Side-chain choices for a nanobody against bacteriohemerythrin

The target was a bacteriohemerythrin from Methyloversatilis, one of a family of oxygen-binding iron proteins. The site comprised helical stretches and a short connecting loop, with a hydrophobic patch bordered by charged residues.

Target sequence: MSALTLKPEHVLGLPPMDDIHHEFMRLLAALDDAPDAGQLPVLDALLAHTEAHFAQEDVWMDASDFPPMHCHRGEHERVLEVLHEVRRLAAGGDHGIVRTLVRELPQWFEHHASTMDTVLAEHIAATGYIAETTLDGLVTT

Starting nanobody (VHH): QLQLVESGGGLVQAGGSMRLSCAASRNIEDYYVGWHRQAPGKQRELVAKIISESTDYADSVKGRFTISRDNTKNTVYLQMNSLKVEDTAVYYCAAWGLLGTNSYWGQGTQVTVSS

Folding the sequences together gives this model.
Amino acid sequence: MSALTLKPEHVLGLPPMDDIHHEFMRLLAALDDAPDAGQLPVLDALLAHTEAHFAQEDVWMDASDFPPMHCHRGEHERVLEVLHEVRRLAAGGDHGIVRTLVRELPQWFEHHASTMDTVLAEHIAATGYIAETTLDGLVTT
Amino acid sequence: QLQLVESGGGLVQAGGSMRLSCAASRNIEDYYVGWHRQAPGKQRELVAKIISESTDYADSVKGRFTISRDNTKNTVYLQMNSLKVEDTAVYYCAAWGLLGTNSYWGQGTQVTVSS
């Protein structure tokens, strides 16, 4: 069973974002636990969640006039490109690249959350913008 | 610390072939590995890259160059066929992580194609 979870120091104090981050880590843990033959459905769920996750943050950044949103959005686009490449290789039978992703993505997430997402959460708090989840697929019902 | 050492460069006649090697100090199975080249007075350009079984090539070398990997030797190769004078450059091996921004570079090896 995977030990991957959202660590307390990465909880930002913005409940809708924290809920999305919990689900991201849940899916990543499920991918870590998946046998090779079961990787693709879980990877597809992680990819779909991540697309919705980044799209929701785009809505918040735009609506709150977040000044560095282009840098934040650019990092999101870079990561999505990597996830799509991993999905393509996994579909061709490369189970090892999925294991590499599971090792690297939590490290990327910890850095991204502690830097870019923290700055966004601080901006939202400082401006009084009310961030609400408006997109589907972000938390398992 | 990942160290990369290129070898195999030298002088070759136009139309000839040459194989470059990039030996890594440890396992590079999970890395992108690529060959870049820099001709005199030109910007360094990526000519080929490999991750897992996926390869990609610059248009100027497609069909002539082949990148390959031998994970048992921690080595990546660039097979260069139908060489042209325009392929003359210092060729660099580089490696970079799937999600990381860190990159590792070799010292470069000179390839000179004479007409």

Numbering runs sequentially along each chain, without an antibody scheme. All structures and changes in binding were computed, not measured.

1. Binder leucine 98, in CDR3, was changed to phenylalanine. The leucine lay against target Val82, Val86, Thr100 and Leu101. Predicted affinity was maintained, and the starting design remained the current lead. The ring also reached target Ile97 and Glu104, but binder Leu99 lost its backbone hydrogen bond to target Arg78, perhaps offsetting the extra packing.

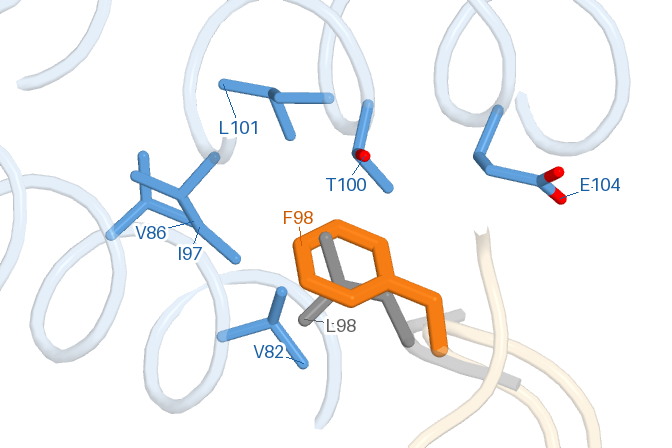
Leucine 98 (gray, old) to phenylalanine (orange, new), with target residues in blue, including Val82, Ile97 and Glu104. Each close-up shows one of several predicted models, with close polar atoms joined by dashes; the text follows the consensus of the predictions, so the two can differ.

2. Binder serine 54, in CDR2 against target Leu89, was changed to glutamine. The substitution was predicted to weaken binding. Glutamine still touched Leu89, but binder Leu98 lost contact with target Val82 and Val86, suggesting that the longer side chain shifted the fit.

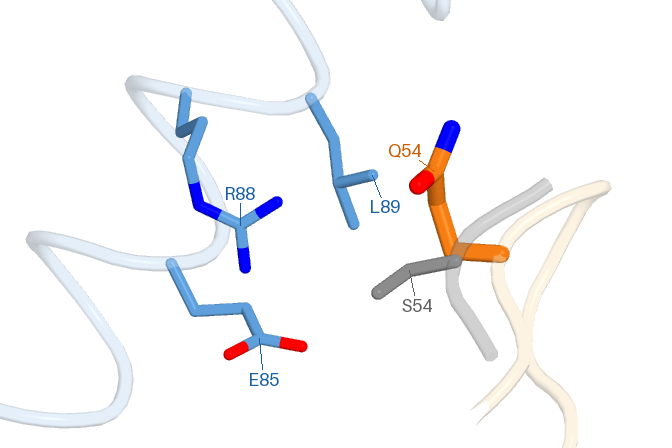
Serine 54 to glutamine, with target Glu85, Arg88 and Leu89.

3. Binder aspartate 56, a CDR2 residue without lasting target contact, was changed to glutamate. The modelled outcome was an improvement, and this variant became the current lead. Glutamate approached the like-charged target Glu85, which hardly explained the gain. The benefit may have been indirect: binder Glu53 gained packing, and binder Ser54 a backbone hydrogen bond, with target Asp94.

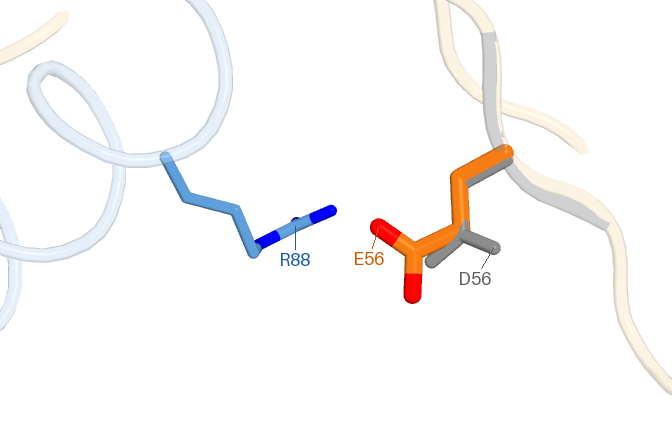
Aspartate 56 to glutamate, with target Arg88 and the old binder overlaid on the new pose.

4. Binder tyrosine 32, in CDR1, was changed to leucine. The tyrosine only grazed target Glu85. In this binder, the substitution greatly impaired predicted binding. Leucine made no stable target contact, and hydrogen bonds from binder Ser52 and Glu53 to target Ile97 and Asp94, respectively, disappeared. The tyrosine may have supported the binding loops.

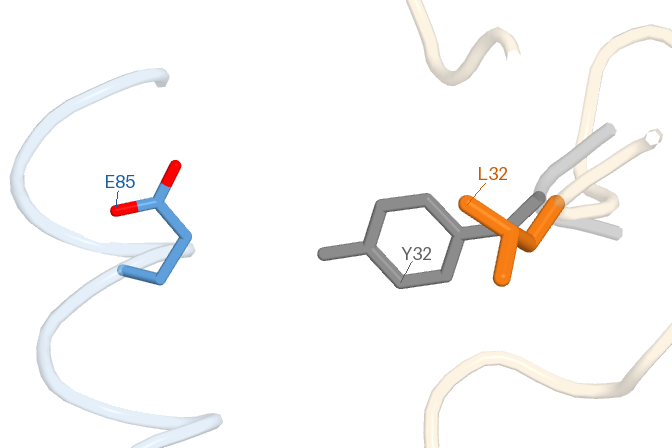
Tyrosine 32 to leucine, with target Glu85.

5. Binder glutamate 53, in CDR2, was changed to arginine. The glutamate touched target Asp94 and shared a backbone hydrogen bond with it, despite their like charges. Predicted affinity worsened. Arginine found no steady partner, and binder Ser52 lost its hold on target Ile97. Local fit apparently mattered more than relieving repulsion.

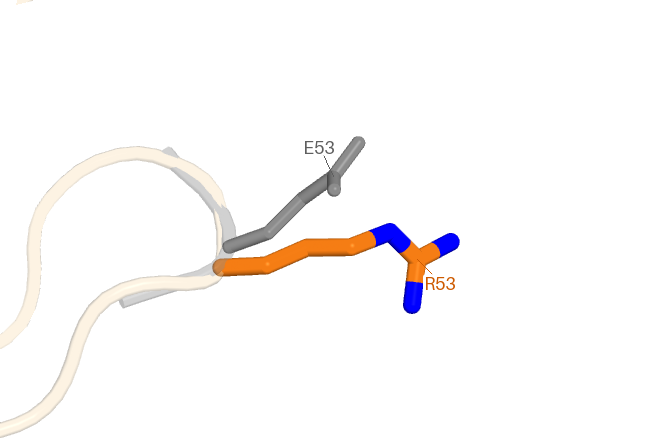
Glutamate 53 to arginine, with the old binder overlaid on the new pose.

6. Binder glutamate 53, beside target Asp94, was next changed to lysine. Binding was expected to weaken. Lysine likewise failed to engage the target, and the same Ser52 contacts vanished from the binder. Neither positive residue formed a salt bridge, probably because opposite charges also need suitable geometry.

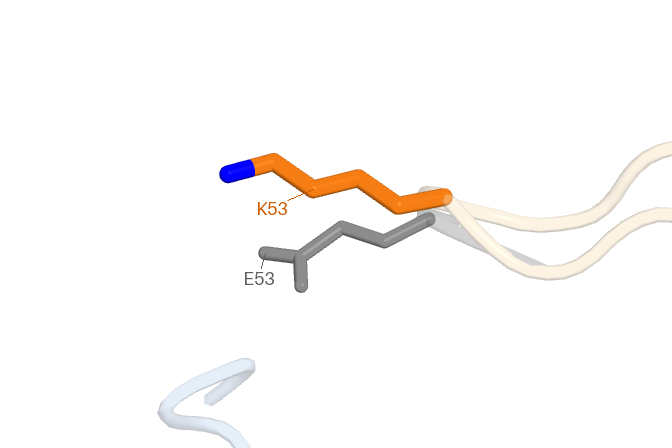
Glutamate 53 to lysine, with the old binder overlaid on the new pose.

7. Binder tyrosine 32, in marginal contact with target Glu85, was changed to histidine. The computed outcome was a large loss. Histidine held no target contact, while binder Asp30 lost packing with target Thr100 and binder Ser52 its hydrogen bond to target Ile97. Neither a smaller ring nor an aliphatic group replaced tyrosine, consistent with a structural role.

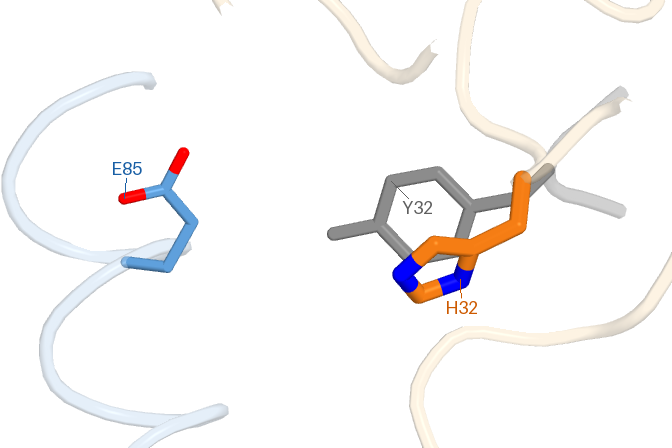
Tyrosine 32 to histidine, with target Glu85.

8. Binder leucine 98, seated among target Val82, Val86, Thr100 and Leu101, was changed to tyrosine. The substitution severely impaired predicted binding. The complex could not be modelled reliably, so its contacts offered no explanation. Since phenylalanine had been tolerated earlier, the cost of burying a hydroxyl was one possibility.

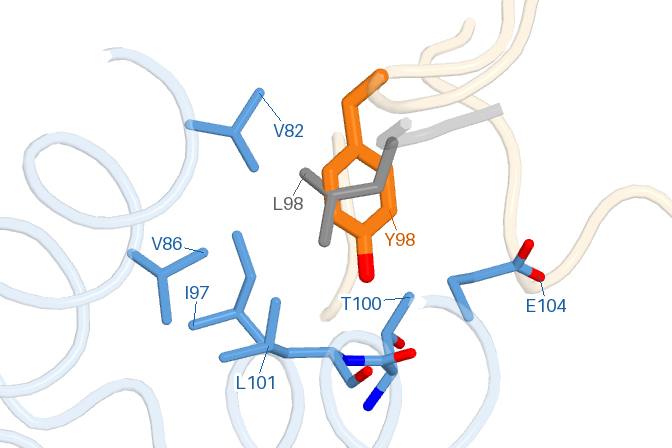
Leucine 98 to tyrosine, with target Val82, Val86, Thr100 and Leu101.

9. Binder leucine 98, on that same patch, was changed to isoleucine. Predicted affinity held about level, and leucine stayed. Isoleucine gave up target Val86 and gained target Glu104, apparently an even trade between hydrophobic side chains of equal size.

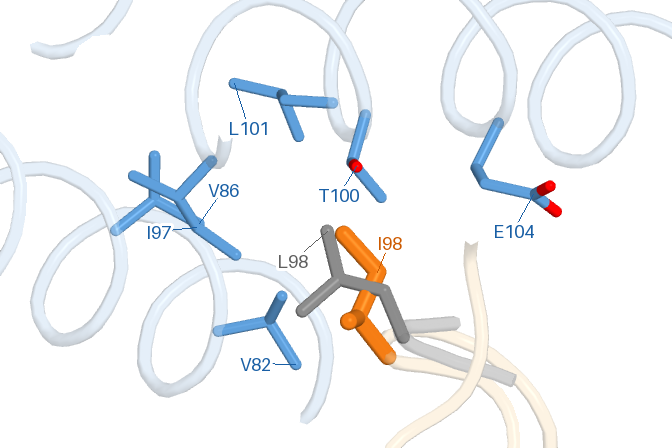
Leucine 98 to isoleucine, with target Val82, Val86 and Glu104.

10. Binder glycine 97, a CDR3 residue with no regular target partner, was changed to arginine. Binding was predicted to strengthen greatly, and this variant, retaining Glu56, became the current lead. Arginine formed a salt bridge with target Glu104. The gain probably came from pairing a charge at the patch's edge while preserving the existing packing.

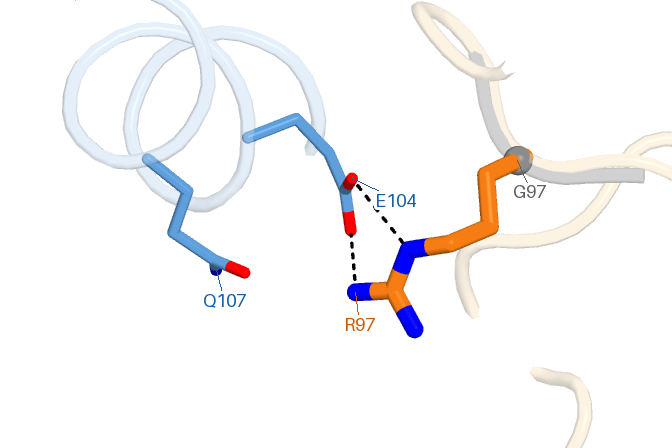
Glycine 97 to arginine, with target Glu104 and Gln107.

11. Binder isoleucine 51, in CDR2 against target Ile97, was changed to tyrosine. The modelled outcome was a large loss of engagement. Tyrosine kept that contact and added packing and a hydrogen bond with target Thr100, but binder Asp30 lost both interactions with Thr100 and its packing against target Arg103. The ring seemingly displaced a useful neighbour.

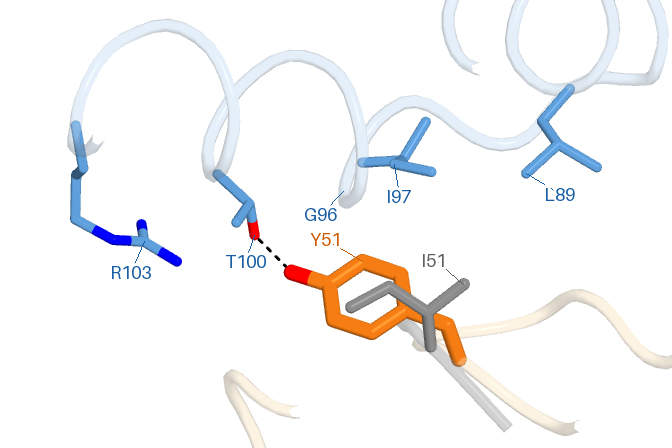
Isoleucine 51 to tyrosine, with target Ile97, Thr100 and Arg103.

12. Binder arginine 97, salt-bridged to target Glu104, was changed to asparagine. Introduced into the current lead, this impaired predicted binding. Asparagine touched and hydrogen-bonded to Glu104, but a short, neutral amide appeared unable to replace the charge pair.

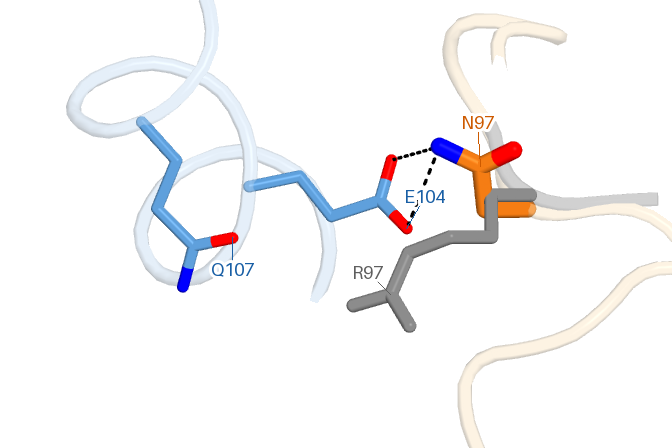
Arginine 97 to asparagine, with target Glu104 and Gln107.

13. Binder leucine 98, still against target Val82, Val86, Thr100 and Leu101, was again changed to phenylalanine, now alongside binder Glu56 and Arg97. Predicted affinity worsened. The ring touched the same residues as in variant 1, so contacts did not explain the difference. Tolerance of its bulk seemed to depend on the surrounding sequence.

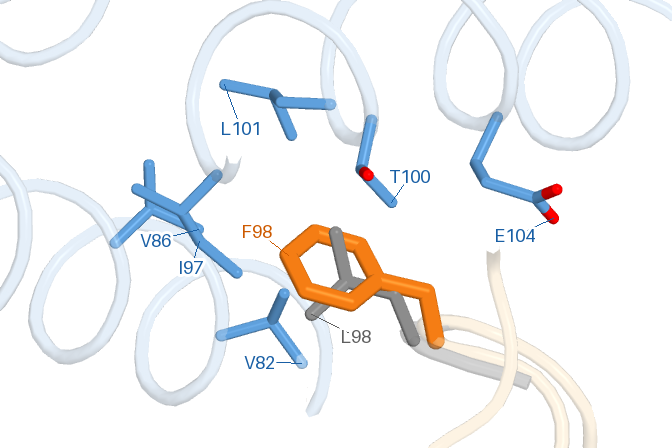
Leucine 98 to phenylalanine, with target Val82, Ile97 and Glu104.

14. Binder serine 52, in CDR2, was changed to tyrosine. The serine hydrogen-bonded to target Asp94 and the backbone of target Ile97, against which it also packed. Weaker binding was predicted. Tyrosine lay against target Gly96 and Ile97 and hydrogen-bonded to target Thr100 and Arg103. Binder Asp30 suffered the same losses as in variant 11, again suggesting competition for its partners.

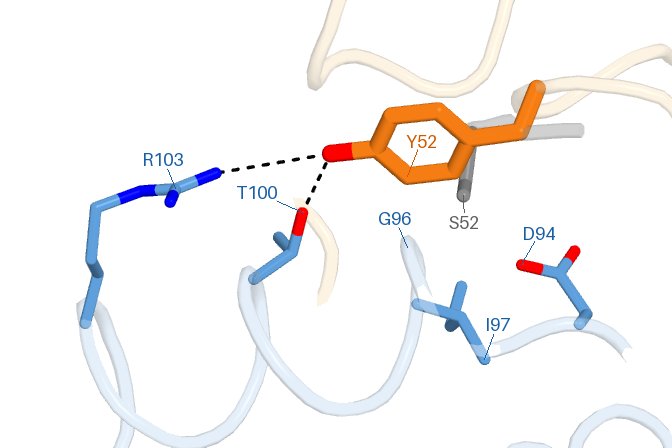
Serine 52 to tyrosine, with target Asp94, Ile97, Thr100 and Arg103.

15. Binder aspartate 30, in CDR1, was changed to glutamate. The aspartate hydrogen-bonded to target Thr100, formed a salt bridge with target Arg103 and packed against both. The computed outcome was a loss. Glutamate preserved the polar interactions but not the packing, so its extra methylene probably loosened the fit.

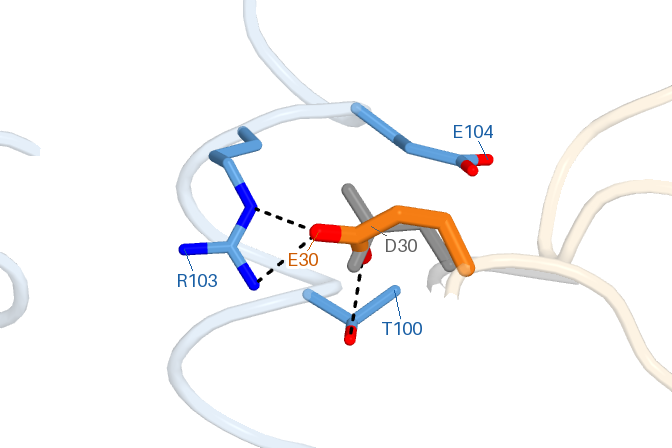
Aspartate 30 to glutamate, with target Thr100, Arg103 and Glu104.

16. Binder glutamate 56 was changed to alanine. In the current lead, it sat near target Glu85 and formed a salt bridge with target Arg88. The substitution had essentially no effect on predicted binding, and glutamate stayed. Alanine made no lasting contact, so the lost attraction and repulsion may have cancelled. The gain in variant 3 perhaps owed more to removing aspartate than to adding glutamate.

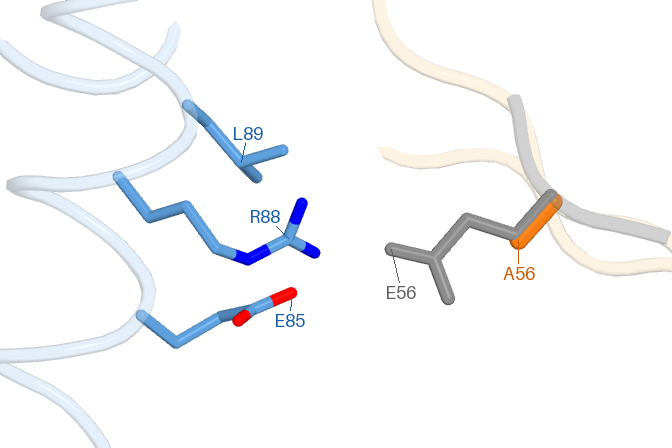
Glutamate 56 to alanine, with target Glu85, Arg88 and Leu89.

The best design was variant 10, combining aspartate 56 to glutamate with glycine 97 to arginine. Its interface was modelled confidently, and its predicted binding was far better than the starting design's.

Final sequence: QLQLVESGGGLVQAGGSMRLSCAASRNIEDYYVGWHRQAPGKQRELVAKIISESTEYADSVKGRFTISRDNTKNTVYLQMNSLKVEDTAVYYCAAWRLLGTNSYWGQGTQVTVSS

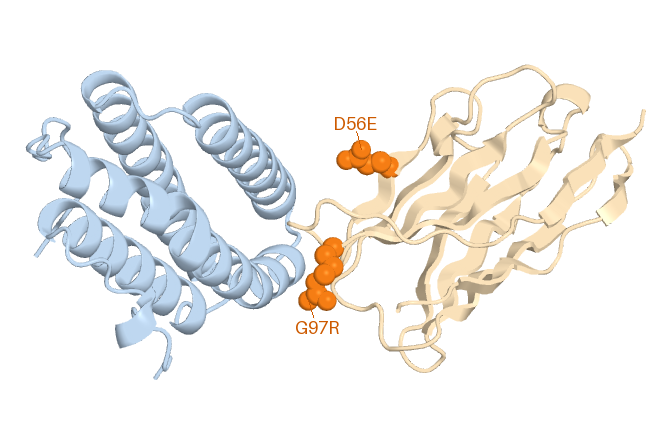
The final complex, with the target pale blue, the binder pale orange and the substituted side chains as orange spheres.

The predictions favored a hydrophobic CDR3 core with a positive charge beside it. Binder Leu98 covered target Val82, Val86, Thr100 and Leu101, while binder Leu99, never varied, reached target Val79, Val82, Glu104, Leu105 and Trp108. Position 98 suited leucine or isoleucine; phenylalanine was neutral at best and tyrosine far worse. Arginine at binder position 97, paired with target Glu104, gave the largest gain.

Around this core, the predictions favored compact binder residues: Asp30 against target Thr100 and Arg103, Ile51 and Ser52 against target Ile97, and Ser54 beside target Leu89 and Asp94. Binder Tyr32 was worth keeping despite scant target contact, and position 56 accepted glutamate or alanine. The binder substitutions to avoid were longer side chains at 30 or 54, bulky rings at 51 or 52, smaller replacements for Tyr32, and a positive charge in place of Glu53.